Engineer: The target is an acyltransferase from Alphaproteobacteria, possibly a single domain of it: MKSLARKILGGGPVRAVTLFICGLLYNVGRLASYCRARALFPGSDLVCHWSSEIKCPQNITLGKRVIIGSQCTIGAVAPVYLGDDVLLSKNVFIDTGTADISTPVPYAKLSKPIRIEDGVWIGAGAMIMAGVTIGRNSIVAAGTIVRKSVPADSFVTSERPRVQPFRA

The starting design is a 78-residue minibinder: SFDYYDDEDEFMQSLDQIDDLIDELSDDDKEYAKALKKAVKEMKKYVKDNYHNPDDAEFIVFVITVLQLIVLLLMLKK

Predicted complex (target, then binder):
């Protein structure tokens, strides 16, 4: 009866079914990602995770071999250019929208184009603000907020976090 | 680094999960189990040779998903 208890508690069949179902759901998501990319950008070789939000895809210009990771946001009210071999890691935010704060409340909407040149790698959780160009072959470190254009061949990072004792 | 899609290990993991579940099929499904084991074996070979090609990666995901659905349906018909 030890072998029966091990099947029930050790999760042989339960474990196998669980991993199989999770794997199936994962692969259904991968198929959905392929289908969506082809629907939004016919003829492209885009790889884009289905969890990513793509607004105004008609204003997005794609190079070859572009990869958009999971849970990204691309808001292309103004044009967005993603060059060849651009990689957006998970949770990258690219939005062309902003506000004209020279106007009275409620502020007028304003949009400025964003350009990500060939070979750029945008690290996980980075944000690219309206009107920014990231020059070719640059790397944007994870978590970086890019407010101004970056020259080619740059490594963009943020200042180190402050570390202070909390308990003395 | 970005490890979404086209990872040989992820394809092999899916095929191993199918392989494990085939062993749980009932005796009534022995001929299906035999055919599915063969298909998994051939697919593992195909993955090793072709996983890095984008067109083949899409095909690999499709075939693996079909194999997963077949095994699921055989489990549920009981």
């Amino acid at each position: 009866m030890k072998s029966l208890a091990r099947k029930i508690l050790g999760g042989g069949p339960v474990r196998a079914v669980t991993l199989f179902i999770c794997g199936l759901l994962y692969n259904v998501g991968r198929l959905a990602s392929y289908c969506r990319a082809r629907a939004l950008f016919p003829g492209s070789d885009l790889v884009c995770h289905w969890s990513s939000e793509i607004k105004c895809p008609q204003n997005i210009t794609l190079g070859k071999r572009v990869i958009i990771g999971s849970q990204c946001t691309i808001g292309a009210v103004a044009p967005v250019y993603l060059g060849d071999d651009v990689l957006l890691s998970k949770n990258v935010f690219i939005d062309t929208g902003t506000a004209d704060i020279s106007t009275p409340v409620p502020y007028a909407k304003l949009s400025k184009p964003i350009r990500i040149e060939d070979g750029v790698w945008i690290g996980a959780g980075a944000m690219i603000m309206a009107g920014v160009t990231i020059g070719r072959n640059s790397i944007v470190a994870a978590g970086t907020i890019v407010r101004k254009s970056v020259p080619a061949d740059s490594f963009v990072t943020s200042e180190r976090p402050r570390v202070q004792p909390f308990r003395a | 680094s970005f490890d979404y899609y086209d990872d040989e290990d992820e394809f092999m993991q899916s095929l191993d999960q199918i392989d494990d579940l085939i062993d749980e099929l009932s005796d009534d499904d022995k001929e299906y189990a035999k055919a599915l084991k063969k298909a998994v074996k051939e697919m593992k070979k195909y993955v090793k040779d072709n996983y890095h090609n984008p067109d083949d990666a899409e095909f690999i995901v499709f075939v693996i998903t079909v194999l997963q659905l077949i095994v699921l349906l055989l489990m549920l018909k009981k």

Where do they meet?

Analyst: Mostly on a helical stretch of the target, where hydrophobic Phe20, Leu24 and Leu31 lie alongside Tyr26, Asn27, Arg30, Tyr34 and Arg38. The binder covers it with helices 1 and 3, while its N-terminal loop reaches target Ile67 and Leu87. Every structure and outcome here is computed, and none is measured.

Engineer: What does F2I/Q17D/I64R do?

Analyst: It is predicted to diminish binding. Originally, binder Phe2 rests on target Ile67 and Leu87, Gln17 lies against target Leu19, and Ile64 grazes target Asn27. The variant cannot be placed reliably, so its contacts are unknown. New charges at the interface may be costly, but no single substitution can be blamed.

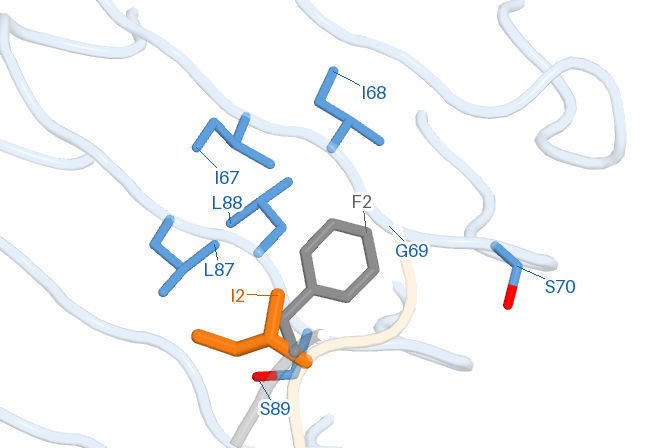
F2I near target Ile67 and Leu87, with the old side chain gray, the new one orange and target residues blue. These views use one predicted model apiece and draw its polar contacts as dashes; the description keeps to bonds found in a majority of the models.

Engineer: And F62H/M75N?

Analyst: This pair is expected to diminish binding. In helix 3, Phe62 brushes target Leu31 and Met75 brushes target Val17. Both replacements are more polar, which may suit those greasy neighbors poorly, though the new complex is too uncertain to tell.

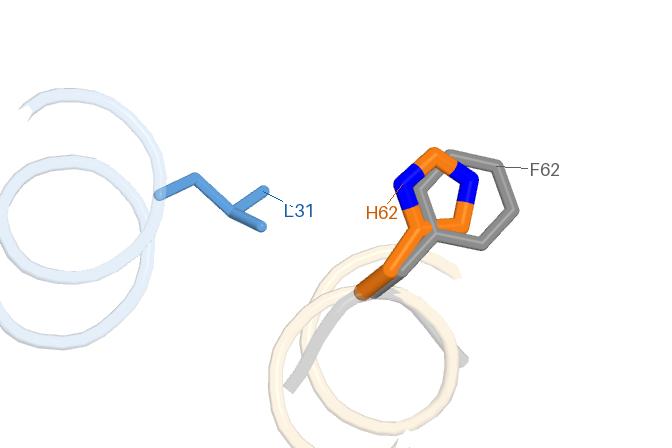
F62H beside target Leu31.

Engineer: How does Y5R/D20T/L72Y fare?

Analyst: Predicted binding stays about level. Binder Tyr5 lightly touches target Arg30, Val47 and His49, Asp20 skims target Ala16, and Leu72 sits on target Phe20. No dependable arrangement emerges for the replacements, so this is weak evidence that they are tolerated.

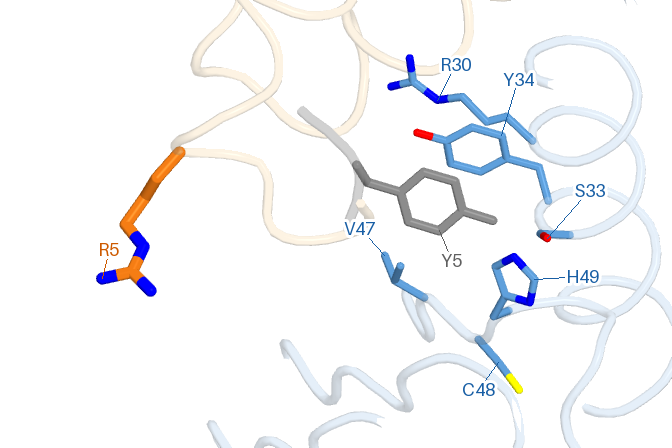
Y5R near target Arg30, Val47 and His49, with the variant laid onto the earlier design's pose.

Engineer: What about L21V/P54V?

Analyst: It is predicted to boost binding greatly and becomes the incumbent. In helix 1, Val21 keeps leucine's contacts with target Ala16 and Phe20 but gives up Val17. In helix 3, Pro54 has no steady partner, whereas Val54 grazes target Asp45 and Val47. Binder Met75 also settles onto target Phe20. These changes look small for such a gain. Replacing proline may help the helix, or a smaller residue 21 may let it seat better.

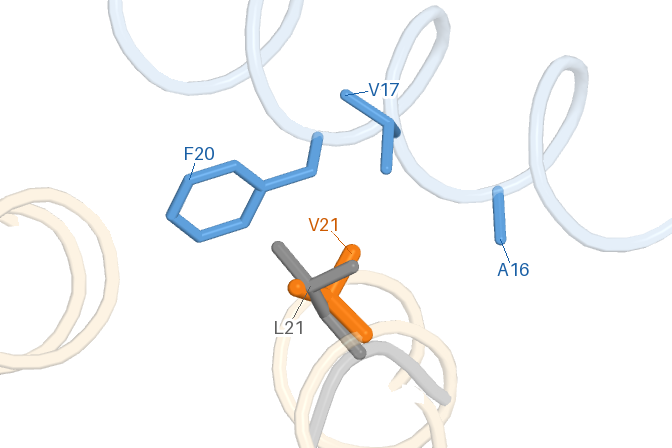
L21V with target Ala16, Val17 and Phe20.

Engineer: What follows from E10D/Q17E/E58M?

Analyst: Binding is predicted to change little, so the incumbent stays. Shortening binder Glu10 loses a hydrogen bond to target Tyr26 and a salt bridge to Arg30, and residue 17 leaves target Leu19. Met58 trades glutamate's salt bridge with target Arg38 for packing, while binder Asp55 takes up that charge pairing. Gains and losses may cancel.

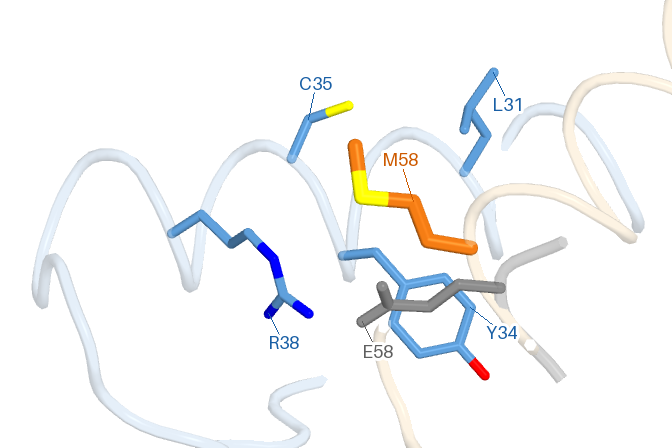
E58M among target Leu31, Tyr34, Cys35 and Arg38.

Engineer: And D3R/T65V?

Analyst: The design is predicted to boost binding and is the new incumbent. Residue 3, in the loop, has no lasting target contact in either form. In helix 3, Thr65 lies against target Leu31, whereas Val65 meets Asn27 and Val28. Swapping a hydroxyl for a methyl plausibly suits this largely nonpolar patch. However, binder Asp6 also replaces Glu10 as the salt-bridge partner of target Arg30, so the cause is unsettled.

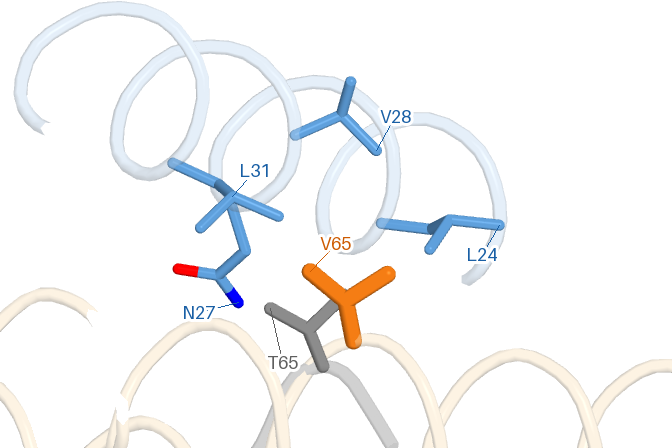
T65V with target Leu24, Asn27, Val28 and Leu31.

Engineer: What happens with I64T/Q68D?

Analyst: It is predicted to diminish binding sharply. Binder residue 64 grazes target Asn27 either way. Asp68 retains glutamine's hydrogen bond to Asn27 and its contacts with target Phe20 and Leu24, but no longer packs against Asn27, and binder Leu69 loses target Leu24. Burying a carboxylate beside hydrophobic residues could be expensive even with the hydrogen bond intact, though Thr64 may contribute.

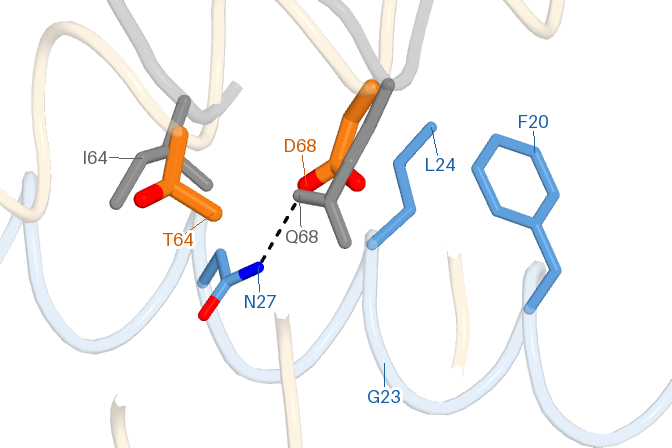
Q68D and I64T near target Phe20, Gly23, Leu24 and Asn27.

Engineer: How about E10R/S14D in helix 1?

Analyst: Predicted binding is essentially unchanged. Asp14 turns serine's hydrogen bond with target Arg30 into a salt bridge, but Arg10 brings a positive charge close to that same arginine, which glutamate only brushes. Binder Phe11 also loses its contact there. Attraction and repulsion may offset each other.

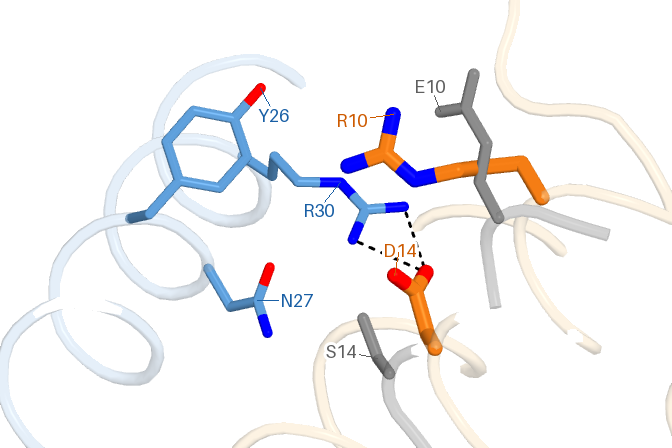
S14D and E10R near target Tyr26, Asn27 and Arg30.

Engineer: And Y4D/V71L?

Analyst: These are expected to diminish binding. The loop's Tyr4 lies on target Ile67 and Gly69, whereas Asp4 finds no steady partner. Residue 71 contacts target Phe20 as either valine or leucine, and the binder shifts position. Losing an aromatic anchor is a plausible cause, as is extra bulk at 71.

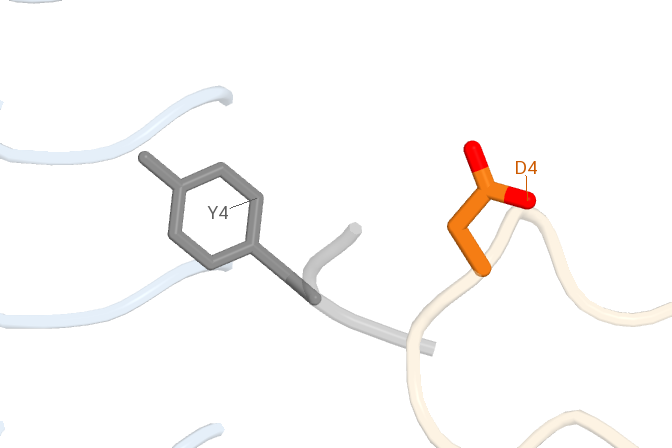
Y4D, with the old binder laid onto the new pose and no target residue close enough to draw.

Engineer: What does E24L/E58M/M75L give?

Analyst: It is predicted to boost binding, and it takes over as incumbent. Binder Leu24 reaches target Pro13, where the incumbent's glutamate has no stable contact. Met58 lies along target Tyr34 and Arg38, giving up the salt bridge. Leu75 only skims target Phe20, where methionine covers both Val17 and Phe20. Binder Gln17, Ile18 and Val21 also gain packing. Since E58M appears earlier in a neutral design, better seating of helix 1 is an appealing explanation, but nothing isolates it.

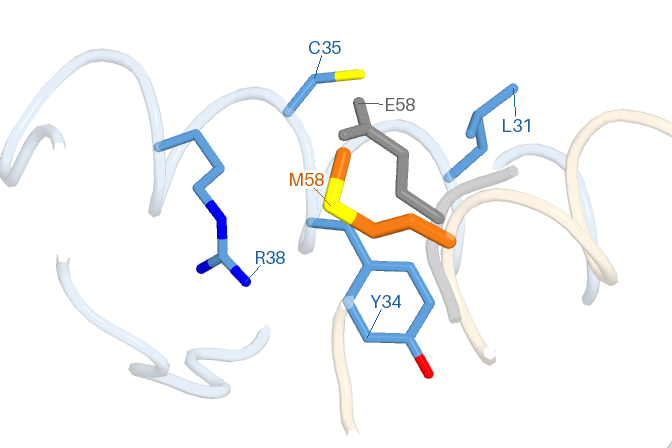
E58M beside target Leu31, Tyr34, Cys35 and Arg38.

Engineer: What about L24F/V61A/V65S?

Analyst: The prediction is that it greatly diminishes binding. Binder Phe24 extends from target Pro13 to Gly12 and Ala16, but helix 3 loses packing. Val61 spans target Asn27, Arg30, Leu31 and Tyr34, while alanine packs only against Leu31. Ser65 loses target Val28. Ser65 and the backbone of Ala61 hydrogen-bond to Asn27, which apparently cannot make up for the missing nonpolar bulk.

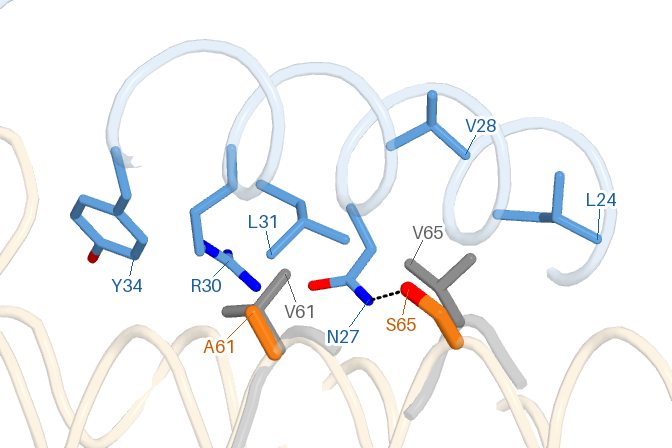
V61A and V65S near target Asn27, Val28, Arg30, Leu31 and Tyr34.

Engineer: And D27S/K78Q?

Analyst: They leave predicted binding much the same. Binder loop residue 27 stays clear of the target in both forms. The terminal Gln78 gains a hydrogen bond to target Met1 that lysine lacks, but it joins backbones at chain ends, which are often mobile and may add little.

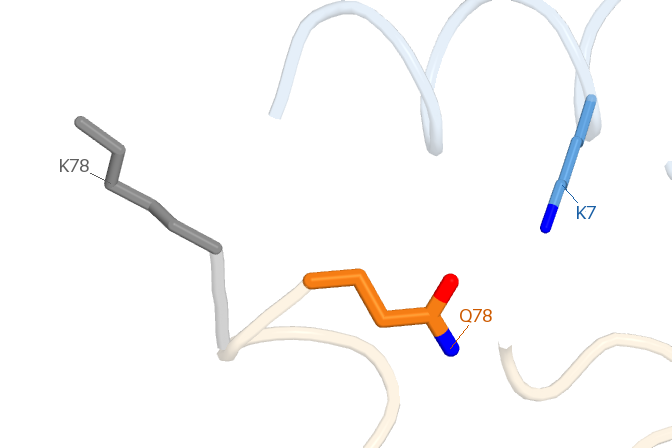
K78Q near target Lys7, with the old binder laid onto the new pose.

Engineer: How does F11Y/V65R do?

Analyst: It is predicted to diminish binding severely, and its placement is unreliable. In the incumbent, Phe11 leans on target Arg30, and Val65 fits against target Asn27 and Val28. A long, charged arginine probably suits that spot badly, although tyrosine's added hydroxyl cannot be cleared of blame.

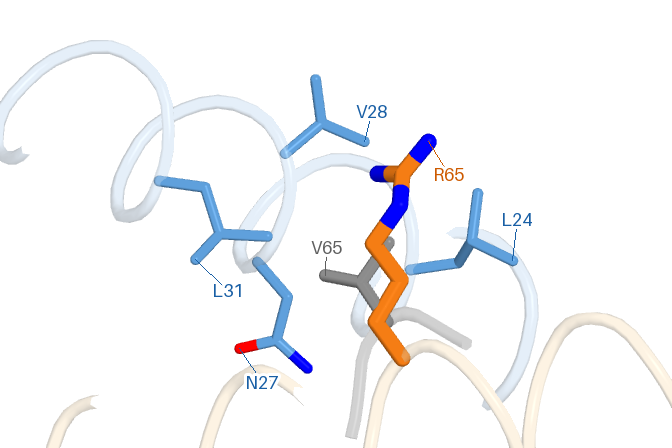
V65R with target Leu24, Asn27, Val28 and Leu31.

Engineer: What of V61A/L69R/L75I?

Analyst: Together they are expected to diminish binding greatly. Ala61 again keeps only target Leu31 among valine's packing partners. Arg69 abandons leucine's contact with target Leu24, and residue 75 shifts its light touch from target Phe20 to Val17. Helix 1 also loses contacts with target Pro13, Ala16 and Leu19. Both designs containing V61A fall far, suggesting that valine matters, though neither tests it alone.

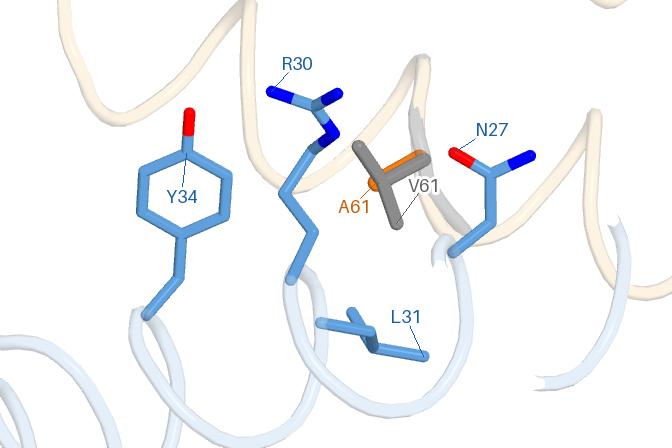
V61A with target Asn27, Arg30, Leu31 and Tyr34.

Engineer: And I18V/V21Y/I64H?

Analyst: This design is predicted to diminish binding steeply, with no trustworthy model of the complex. In the incumbent, Ile18 and Val21 both contact target Phe20, Val21 also meets Ala16, and Ile64 grazes Asn27. Tyrosine may be too large at 21, consistent with the earlier gain when leucine shrinks to valine. The other substitutions could matter too.

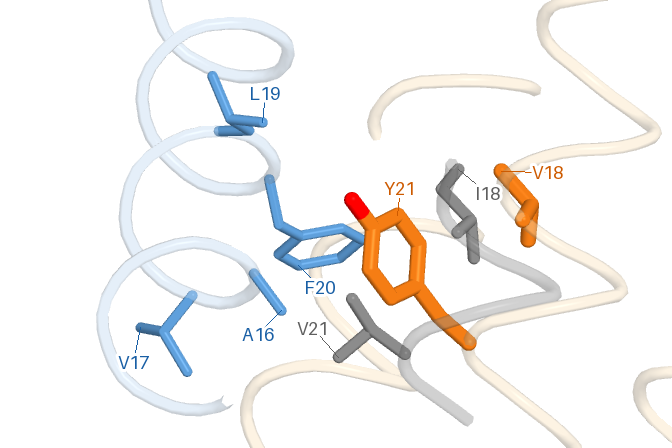
V21Y and I18V near target Ala16, Val17, Leu19 and Phe20.

Engineer: Which design is best overall?

Analyst: The one carrying D3R/L21V/E24L/P54V/E58M/T65V/M75L, which is predicted to boost binding greatly over the start and has a confidently modelled interface: SFRYYDDEDEFMQSLDQIDDVIDLLSDDDKEYAKALKKAVKEMKKYVKDNYHNVDDAMFIVFVIVVLQLIVLLLLLKK

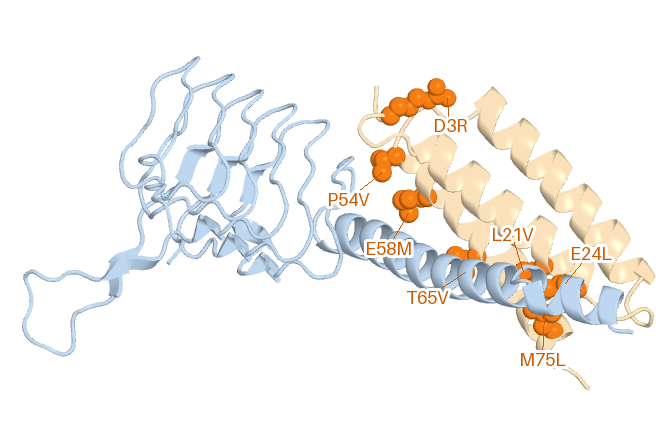
The final complex, with the target pale blue, the binder pale orange and side chains that differ from the start as orange spheres.

Engineer: What does this target want from a binder?

Analyst: The predictions favor broad nonpolar cover, though the substitutions come in groups and individual preferences are inferences. Binder Ile18, Val21, Val71 and Leu72 surround target Phe20. Val61, Val65 and Leu69 cover the stretch from target Leu24 to Tyr34. At the ends, binder Leu24 meets target Pro13, Val54 and Met58 meet Tyr34, and aromatic Tyr4 rests on Ile67 and Leu87.

Polar partners complete the fit: neutral Ser14 and Gln68 for target Asn27, and acidic Glu10 and Asp55 for target Arg30 and Arg38. The predictions argue against charge at binder positions 65, 68 and 69, shrinking 61 or 65, a bulky ring at 21, and polar replacements for Ile64.